Student: The target is a LuxR C-terminal-related transcriptional regulator from Aeromonas: MLGHRYIGPAVKVLLANAGLAHHDNINPLTAKESEVVRLLASGMSVTQVADNLHRSVKTISTQKKSAMIRLGITSDSALFDYAKSSGLC

The starting minibinder is: SEEDFKKMAKGFVKAIKADDGDDLDEEDERDLAESLLGVFRQKAEEAPGKSPKEIAEEAINILADDPFLRRIKKRAIREAKKALNQ

A model of the two together, with the target as the first chain:
Amino acid sequence: MLGHRYIGPAVKVLLANAGLAHHDNINPLTAKESEVVRLLASGMSVTQVADNLHRSVKTISTQKKSAMIRLGITSDSALFDYAKSSGLC
Amino acid sequence: SEEDFKKMAKGFVKAIKADDGDDLDEEDERDLAESLLGVFRQKAEEAPGKSPKEIAEEAINILADDPFLRRIKKRAIREAKKALNQ
Repeated sequence: MLGHRYIGPAVKVLLANAGLAHHDNINPLTAKESEVVRLLASGMSVTQVADNLHRSVKTISTQKKSAMIRLGITSDSALFDYAKSSGLC
Repeated sequence: SEEDFKKMAKGFVKAIKADDGDDLDEEDERDLAESLLGVFRQKAEEAPGKSPKEIAEEAINILADDPFLRRIKKRAIREAKKALNQ
């Protein structure tokens, strides 16, 4: 375990995927970011999520991108895999 | 510092509000700022030797690299840096 004072985004994703995150509550996403990722993983587009939540498309896009940065993820498929393995959907 | 990051987040939100009539309500502005602060804090932790301006530029380049925000990327960086000097 890389139990240093600082945990990088890639390690955070690995810990979440292995089910270790719940020991230290190492969920890097905000509640709002988690909601956006969940809806995207269910098959909704950014525009559809924005309409569903009655939010600006730019807000949803920023929250999606922020989540990807915090997770160290660069593809939508990896983001959806994260959502499934971490229990968001 | 946290105050520096707050200033830069407000600059980014300002750049979005200035873009073609995007109608941001109070919740949108709050959530945008919160997401930006989270990214800024993470980048600062990952690279403690970088200045707030360097952190903002890196973060905004990544955040605005998408179809919905690409048009405002340069303005967002400029506004964040300008806000830091306020």

Tutor: Every structure and binding verdict here comes from computation, not experiment.

Student: What does E27L do to the binder?

Tutor: The predicted effect is positive, making this mutant the current lead. Glu27, in helix 2, forms salt bridges with target Lys32 and Arg55; leucine only rests against Arg55. Binder Glu34, Leu36 and Leu69 gain packing on target Thr30, Thr62 and Ser61, respectively, so better seating may outweigh the lost charge pairs.

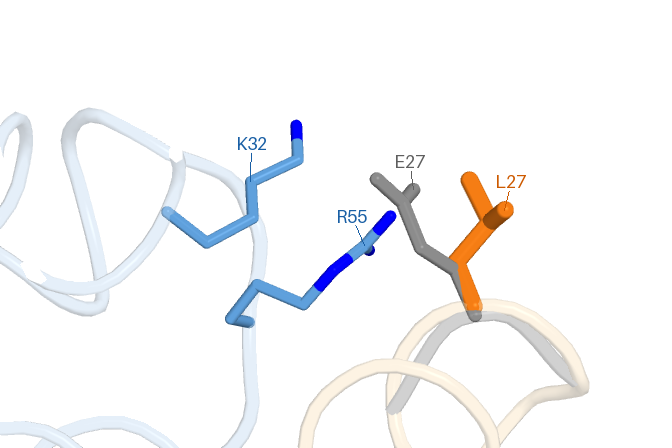
E27L beside target Lys32 and Arg55, with the old side chain gray, the new orange and target residues blue. The close-ups each come from a single predicted structure, whose polar contacts are dashed; the text counts only contacts that most of the models share.

Student: And D28E/F68H?

Tutor: It is predicted to bind more tightly and becomes the current lead. The longer Glu28 loses aspartate's salt bridge to target Arg55 but packs against Thr59, keeping hydrogen bonds to Thr59 and the Ser56 backbone. Loop residue His68, like phenylalanine, covers target Val46, Val57 and Ser61. Binder Asp20 also gains bonds to target Ser56 and Lys58. Neither substitution can take sole credit.

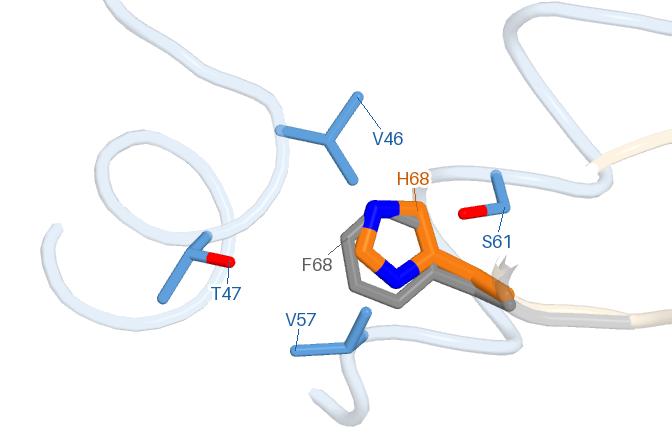
F68H with target Val46, Thr47, Val57 and Ser61.

Student: How does A33P/D65E fare?

Tutor: It scores far below the current lead, with no reliable docking. Binder Ala33 has no lasting target contact, but proline could disrupt helix 2. Binder Asp65 makes a backbone hydrogen bond with target Lys65, which glutamate could in principle keep, so I suspect the proline.

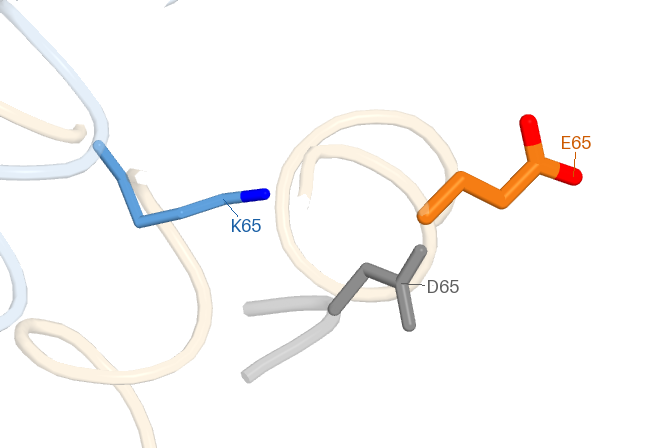
D65E overlaid on the earlier pose, near target Lys65.

Student: What about D22G/I62L?

Tutor: This is expected to be a stronger binder and takes over as the current lead. Loop position 22 has no persistent contact before or after, and Leu62 in helix 3 meets target Ile69 as isoleucine does. Binder Leu63 and Leu69 gain packing on target Ser66 and Thr62, respectively, but the substituted residues' own contacts don't explain the result.

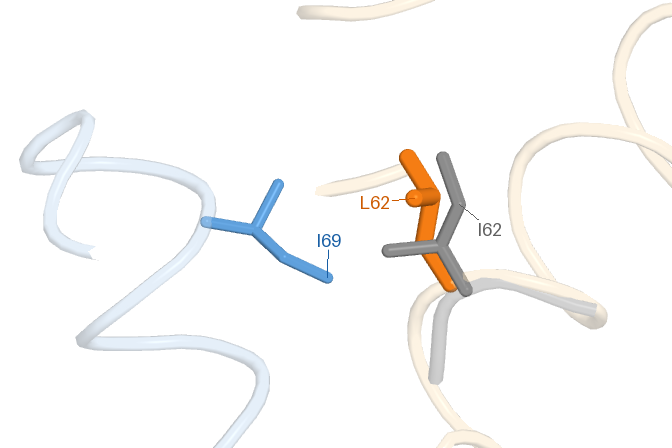
I62L beside target Ile69.

Student: What happens with F12W/E28D?

Tutor: It scores below the current lead, which stays. In helix 1, Phe12 only grazes target Thr62, whereas tryptophan packs and hydrogen-bonds there. Asp28 regains the salt bridge to target Arg55 but loses its links to Ser56 and Thr59, and binder Asp20 and Asp66 lose hydrogen bonds too. Aspartate makes those links in the starting design, so length alone is an incomplete explanation.

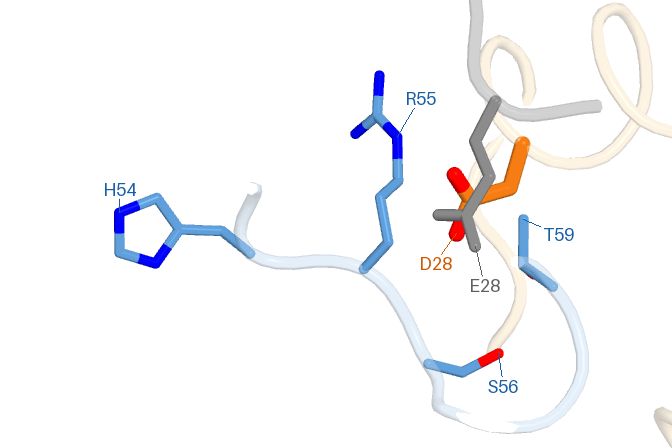
E28D with target His54, Arg55, Ser56 and Thr59.

Student: And L24N/E28I?

Tutor: The predicted effect is strongly negative, and no dependable pose emerges. The binder's loop residue Leu24 only brushes target Ser56 and Thr59. Isoleucine cannot make Glu28's side-chain hydrogen bonds to them, a plausible cost, though Asn24 may contribute.

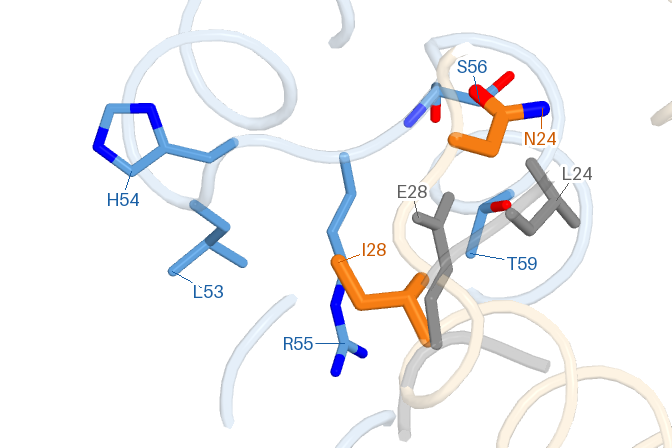
L24N/E28I overlaid on the earlier pose, near target Arg55, Ser56 and Thr59.

Student: How about L24I/L27V?

Tutor: It is predicted to bind much more weakly, without a settled position. Both binder leucines touch the target only lightly, Leu27 at Arg55, so contacts explain little. Both replacements branch close to the backbone, which might alter the loop's entry into helix 2.

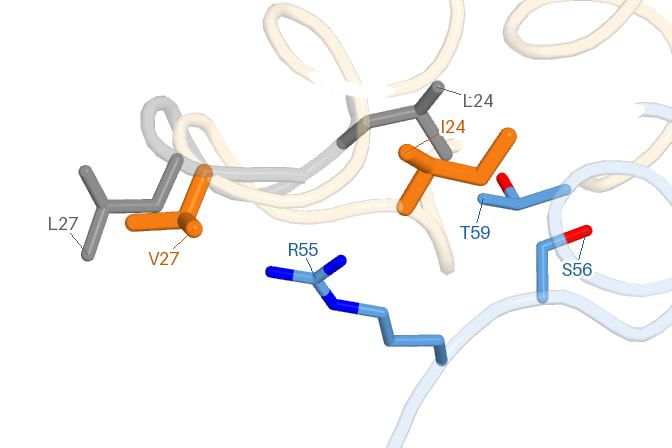
L24I/L27V overlaid on the earlier pose, near target Arg55, Ser56 and Thr59.

Student: What comes of E28V/I72M?

Tutor: The pair is expected to reduce affinity sharply. The binder shifts, and neither new residue holds a contact. Gone are Glu28's hydrogen bonds, the packing of binder Ile16 and helix 4's Ile72 on target Lys58, and salt bridges to target Lys58 and Arg55. Either substitution could be responsible.

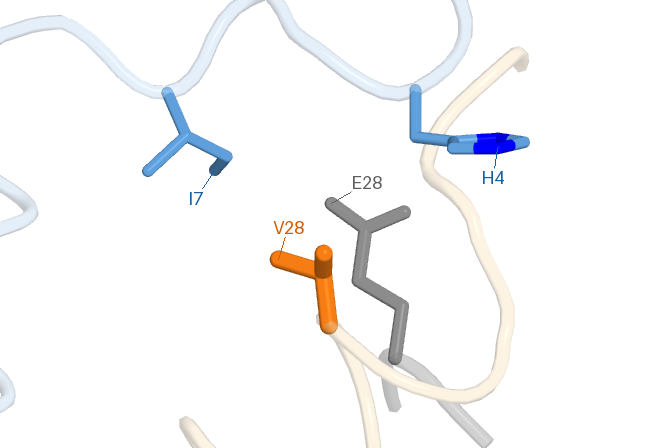
E28V with the old binder laid onto the new pose, near target His4 and Ile7.

Student: And D31N/L69Y?

Tutor: This is expected to be a far weaker binder, with no trustworthy pose. Asparagine removes the charge that pairs binder Asp31 with target Arg55. Tyrosine may also be too bulky where the binder's loop residue Leu69 nestles against target Lys58, Ser61 and Thr62.

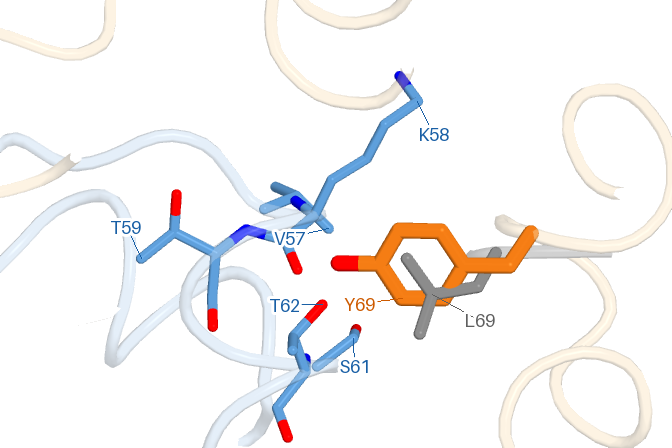
L69Y overlaid on the earlier pose, near target Lys58, Ser61 and Thr62.

Student: Where does E34A/D66E land?

Tutor: It scores well below the current lead, and its placement is uncertain. Alanine trims the binder side chain resting on target Thr30. Binder Asp66 hydrogen-bonds to target Ser61 and lies against Lys65; glutamate keeps the charge but may overreach.

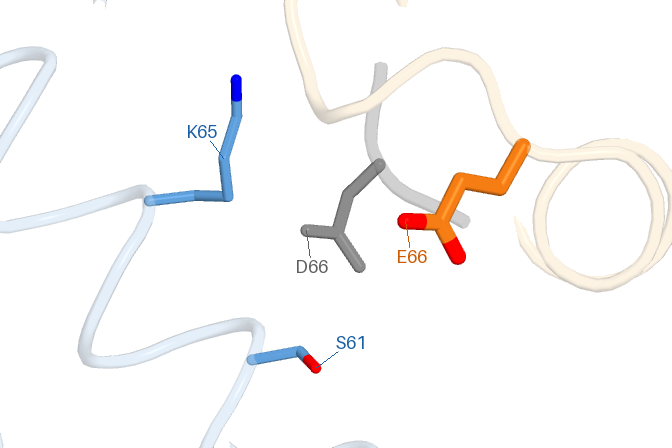
D66E overlaid on the earlier pose, near target Ser61 and Lys65.

Student: What does V39Y do?

Tutor: Its predicted effect is heavily negative. Val39 in helix 2 fits against target Ser66 and Ile69, while tyrosine keeps only Ile69 and the binder moves. Binder Asp23 finds target Arg55 and Thr59, but Ile16 and Asp19 lose their packing on target Lys58. The ring is probably too large here.

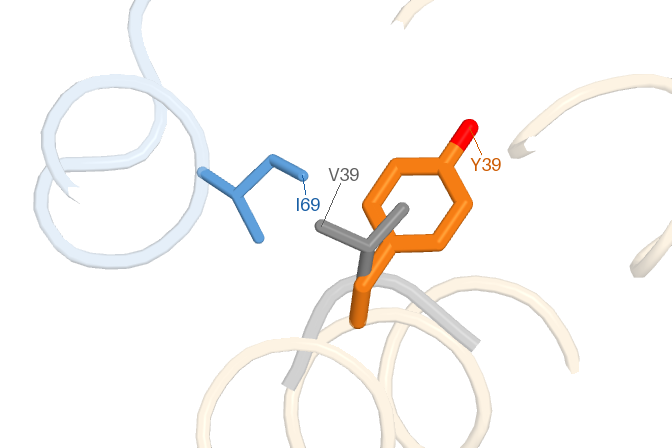
V39Y with the old binder laid onto the new pose, near target Ile69.

Student: And L27V alone?

Tutor: It is predicted to bind far more weakly and docks unreliably, so this substitution could suffice to explain the L24I/L27V result. Leu27's faint contact with target Arg55 hardly accounts for that. Perhaps valine suits the helix less well than leucine or glutamate.

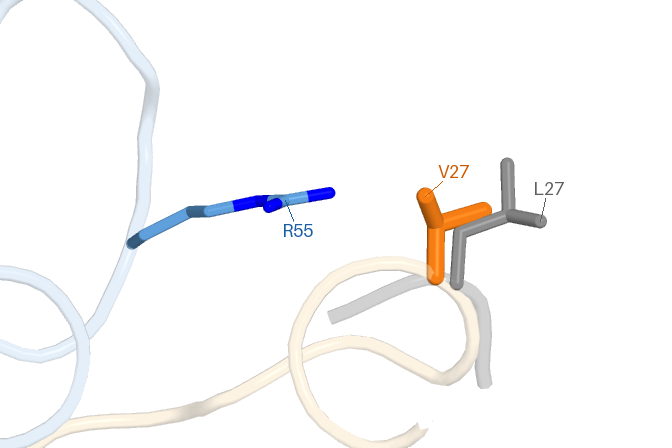
L27V overlaid on the earlier pose, near target Arg55.

Student: How does L32D turn out?

Tutor: It is expected to reduce affinity greatly. Binder Leu32 lies against target Thr59 and Thr62; aspartate still does, adding hydrogen bonds to Thr59 and Gln63. Yet the pose changes, and binder Asp31 loses its salt bridge to target Arg55. Burying a charge probably costs more than the new bonds repay.

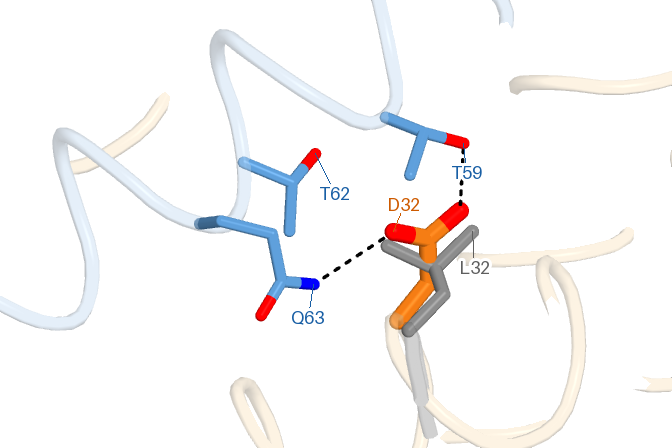
L32D with target Thr59, Thr62 and Gln63.

Student: What about E28Q/L32M?

Tutor: This mutant scores far below the current lead and finds no convincing pose. Glutamine can still hydrogen-bond but lacks Glu28's charge near target Arg55. Flexible methionine may fit target Thr59 and Thr62 less snugly than leucine. Their effects can't be separated.

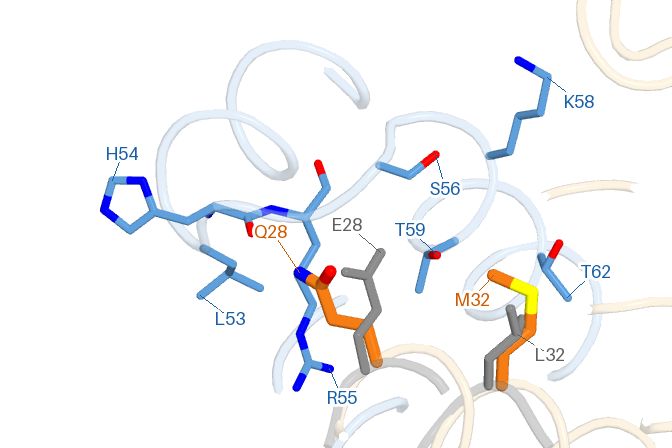
E28Q/L32M overlaid on the earlier pose, near target Arg55, Ser56, Thr59 and Thr62.

Student: And D31W/H68Y?

Tutor: A much weaker binder is expected, with no clear docking. Tryptophan replaces Asp31's salt bridge to target Arg55 with bulk. Tyrosine resembles the phenylalanine tolerated earlier against target Val46 and Val57, so binder position 31 seems the likelier cause.

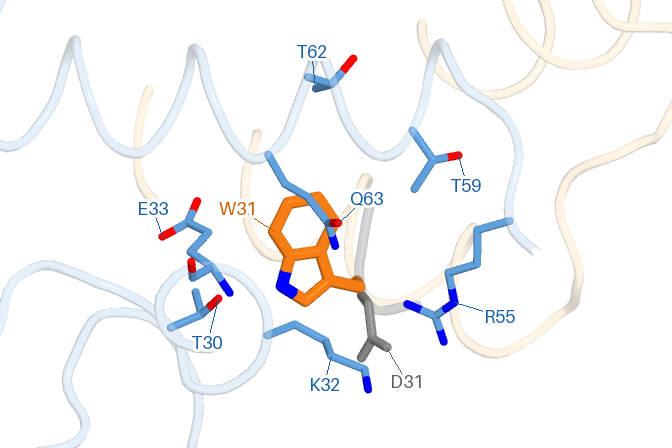
D31W overlaid on the earlier pose, near target Lys32, Glu33 and Arg55.

Student: What is the effect of L62N?

Tutor: The predicted effect is severely negative, leaving the pose unresolved. Leucine and isoleucine here both give target Ile69 a hydrophobic partner. Polar asparagine presumably cannot, and may also unsettle the binder's helix 3.

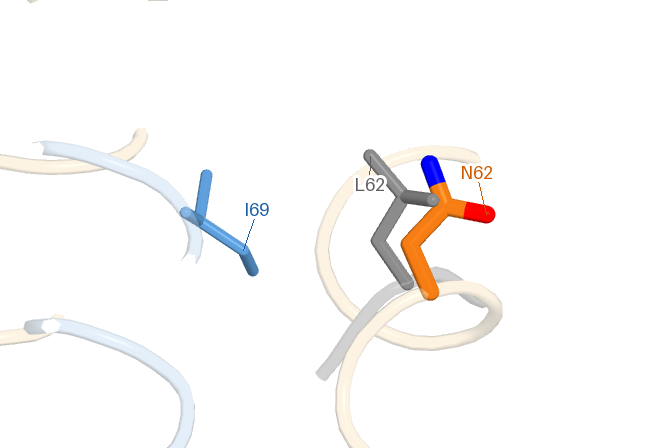
L62N overlaid on the earlier pose, near target Ile69.

Student: How about D19H/D66I?

Tutor: It is predicted to bind much more weakly, with no credible placement. Histidine gives up the charge linking binder Asp19 to target Lys58, and isoleucine cannot reproduce Asp66's hydrogen bond to target Ser61. Either loss may matter.

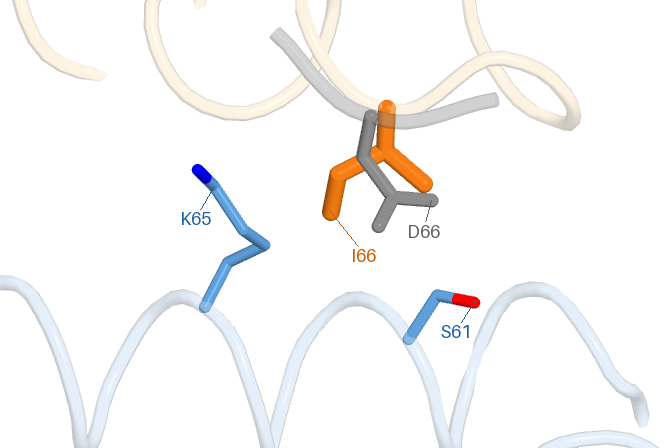
D66I overlaid on the earlier pose, near target Ser61 and Lys65.

Student: And E28L/L63Y?

Tutor: It scores far below the current lead, without a reliable pose. Leucine lacks Glu28's hydrogen-bonding group, and tyrosine may crowd the spot where helix 3's Leu63 meets target Lys65, Ser66 and Ile69.

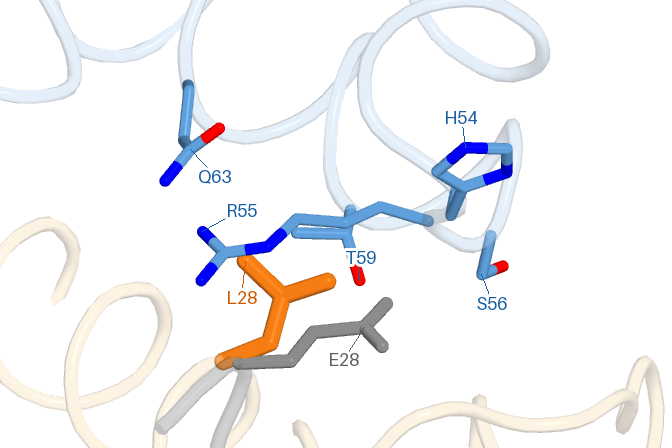
E28L overlaid on the earlier pose, near target Arg55, Ser56 and Thr59.

Student: Which design is best overall, and what does this target want?

Tutor: The best carries D22G/E27L/D28E/I62L/F68H and is predicted to bind far more tightly than the start: SEEDFKKMAKGFVKAIKADDGGDLDELEERDLAESLLGVFRQKAEEAPGKSPKEIAEEAINLLADDPHLRRIKKRAIREAKKALNQ

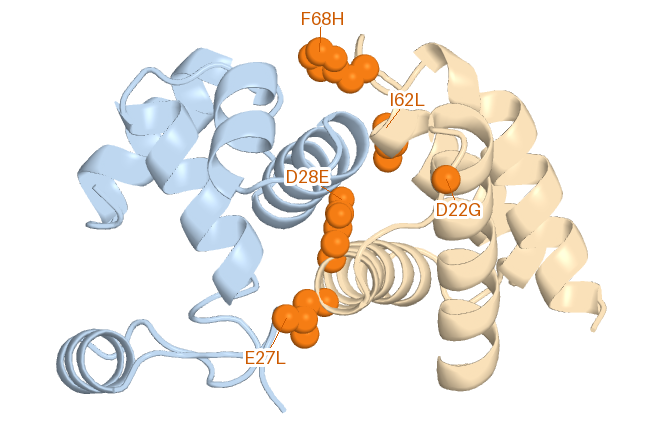
The final complex, with the target pale blue, the binder pale orange and changed side chains as orange spheres.

The predictions favor modest hydrophobic side chains along the target's Thr59 to Ile69 helical face: leucines at binder positions 32, 62, 63 and 69, and valine at 39. They also prefer leucine at 27, and accept histidine or phenylalanine at 68 against target Val46 and Val57.

Around that patch they favor acids: binder Asp19 and Asp20 for target Lys58, Asp31 for Arg55, Glu28 for Ser56 and Thr59, and Asp66 for Ser61. The support for these is less direct, since they are only ever changed in pairs, and Asp20 not at all.

Avoid valine at binder position 27, tyrosine at 39, aspartate at 32 and asparagine at 62, each very damaging alone in the predictions. Extra hydrogen bonds do not seem to compensate for disturbed packing.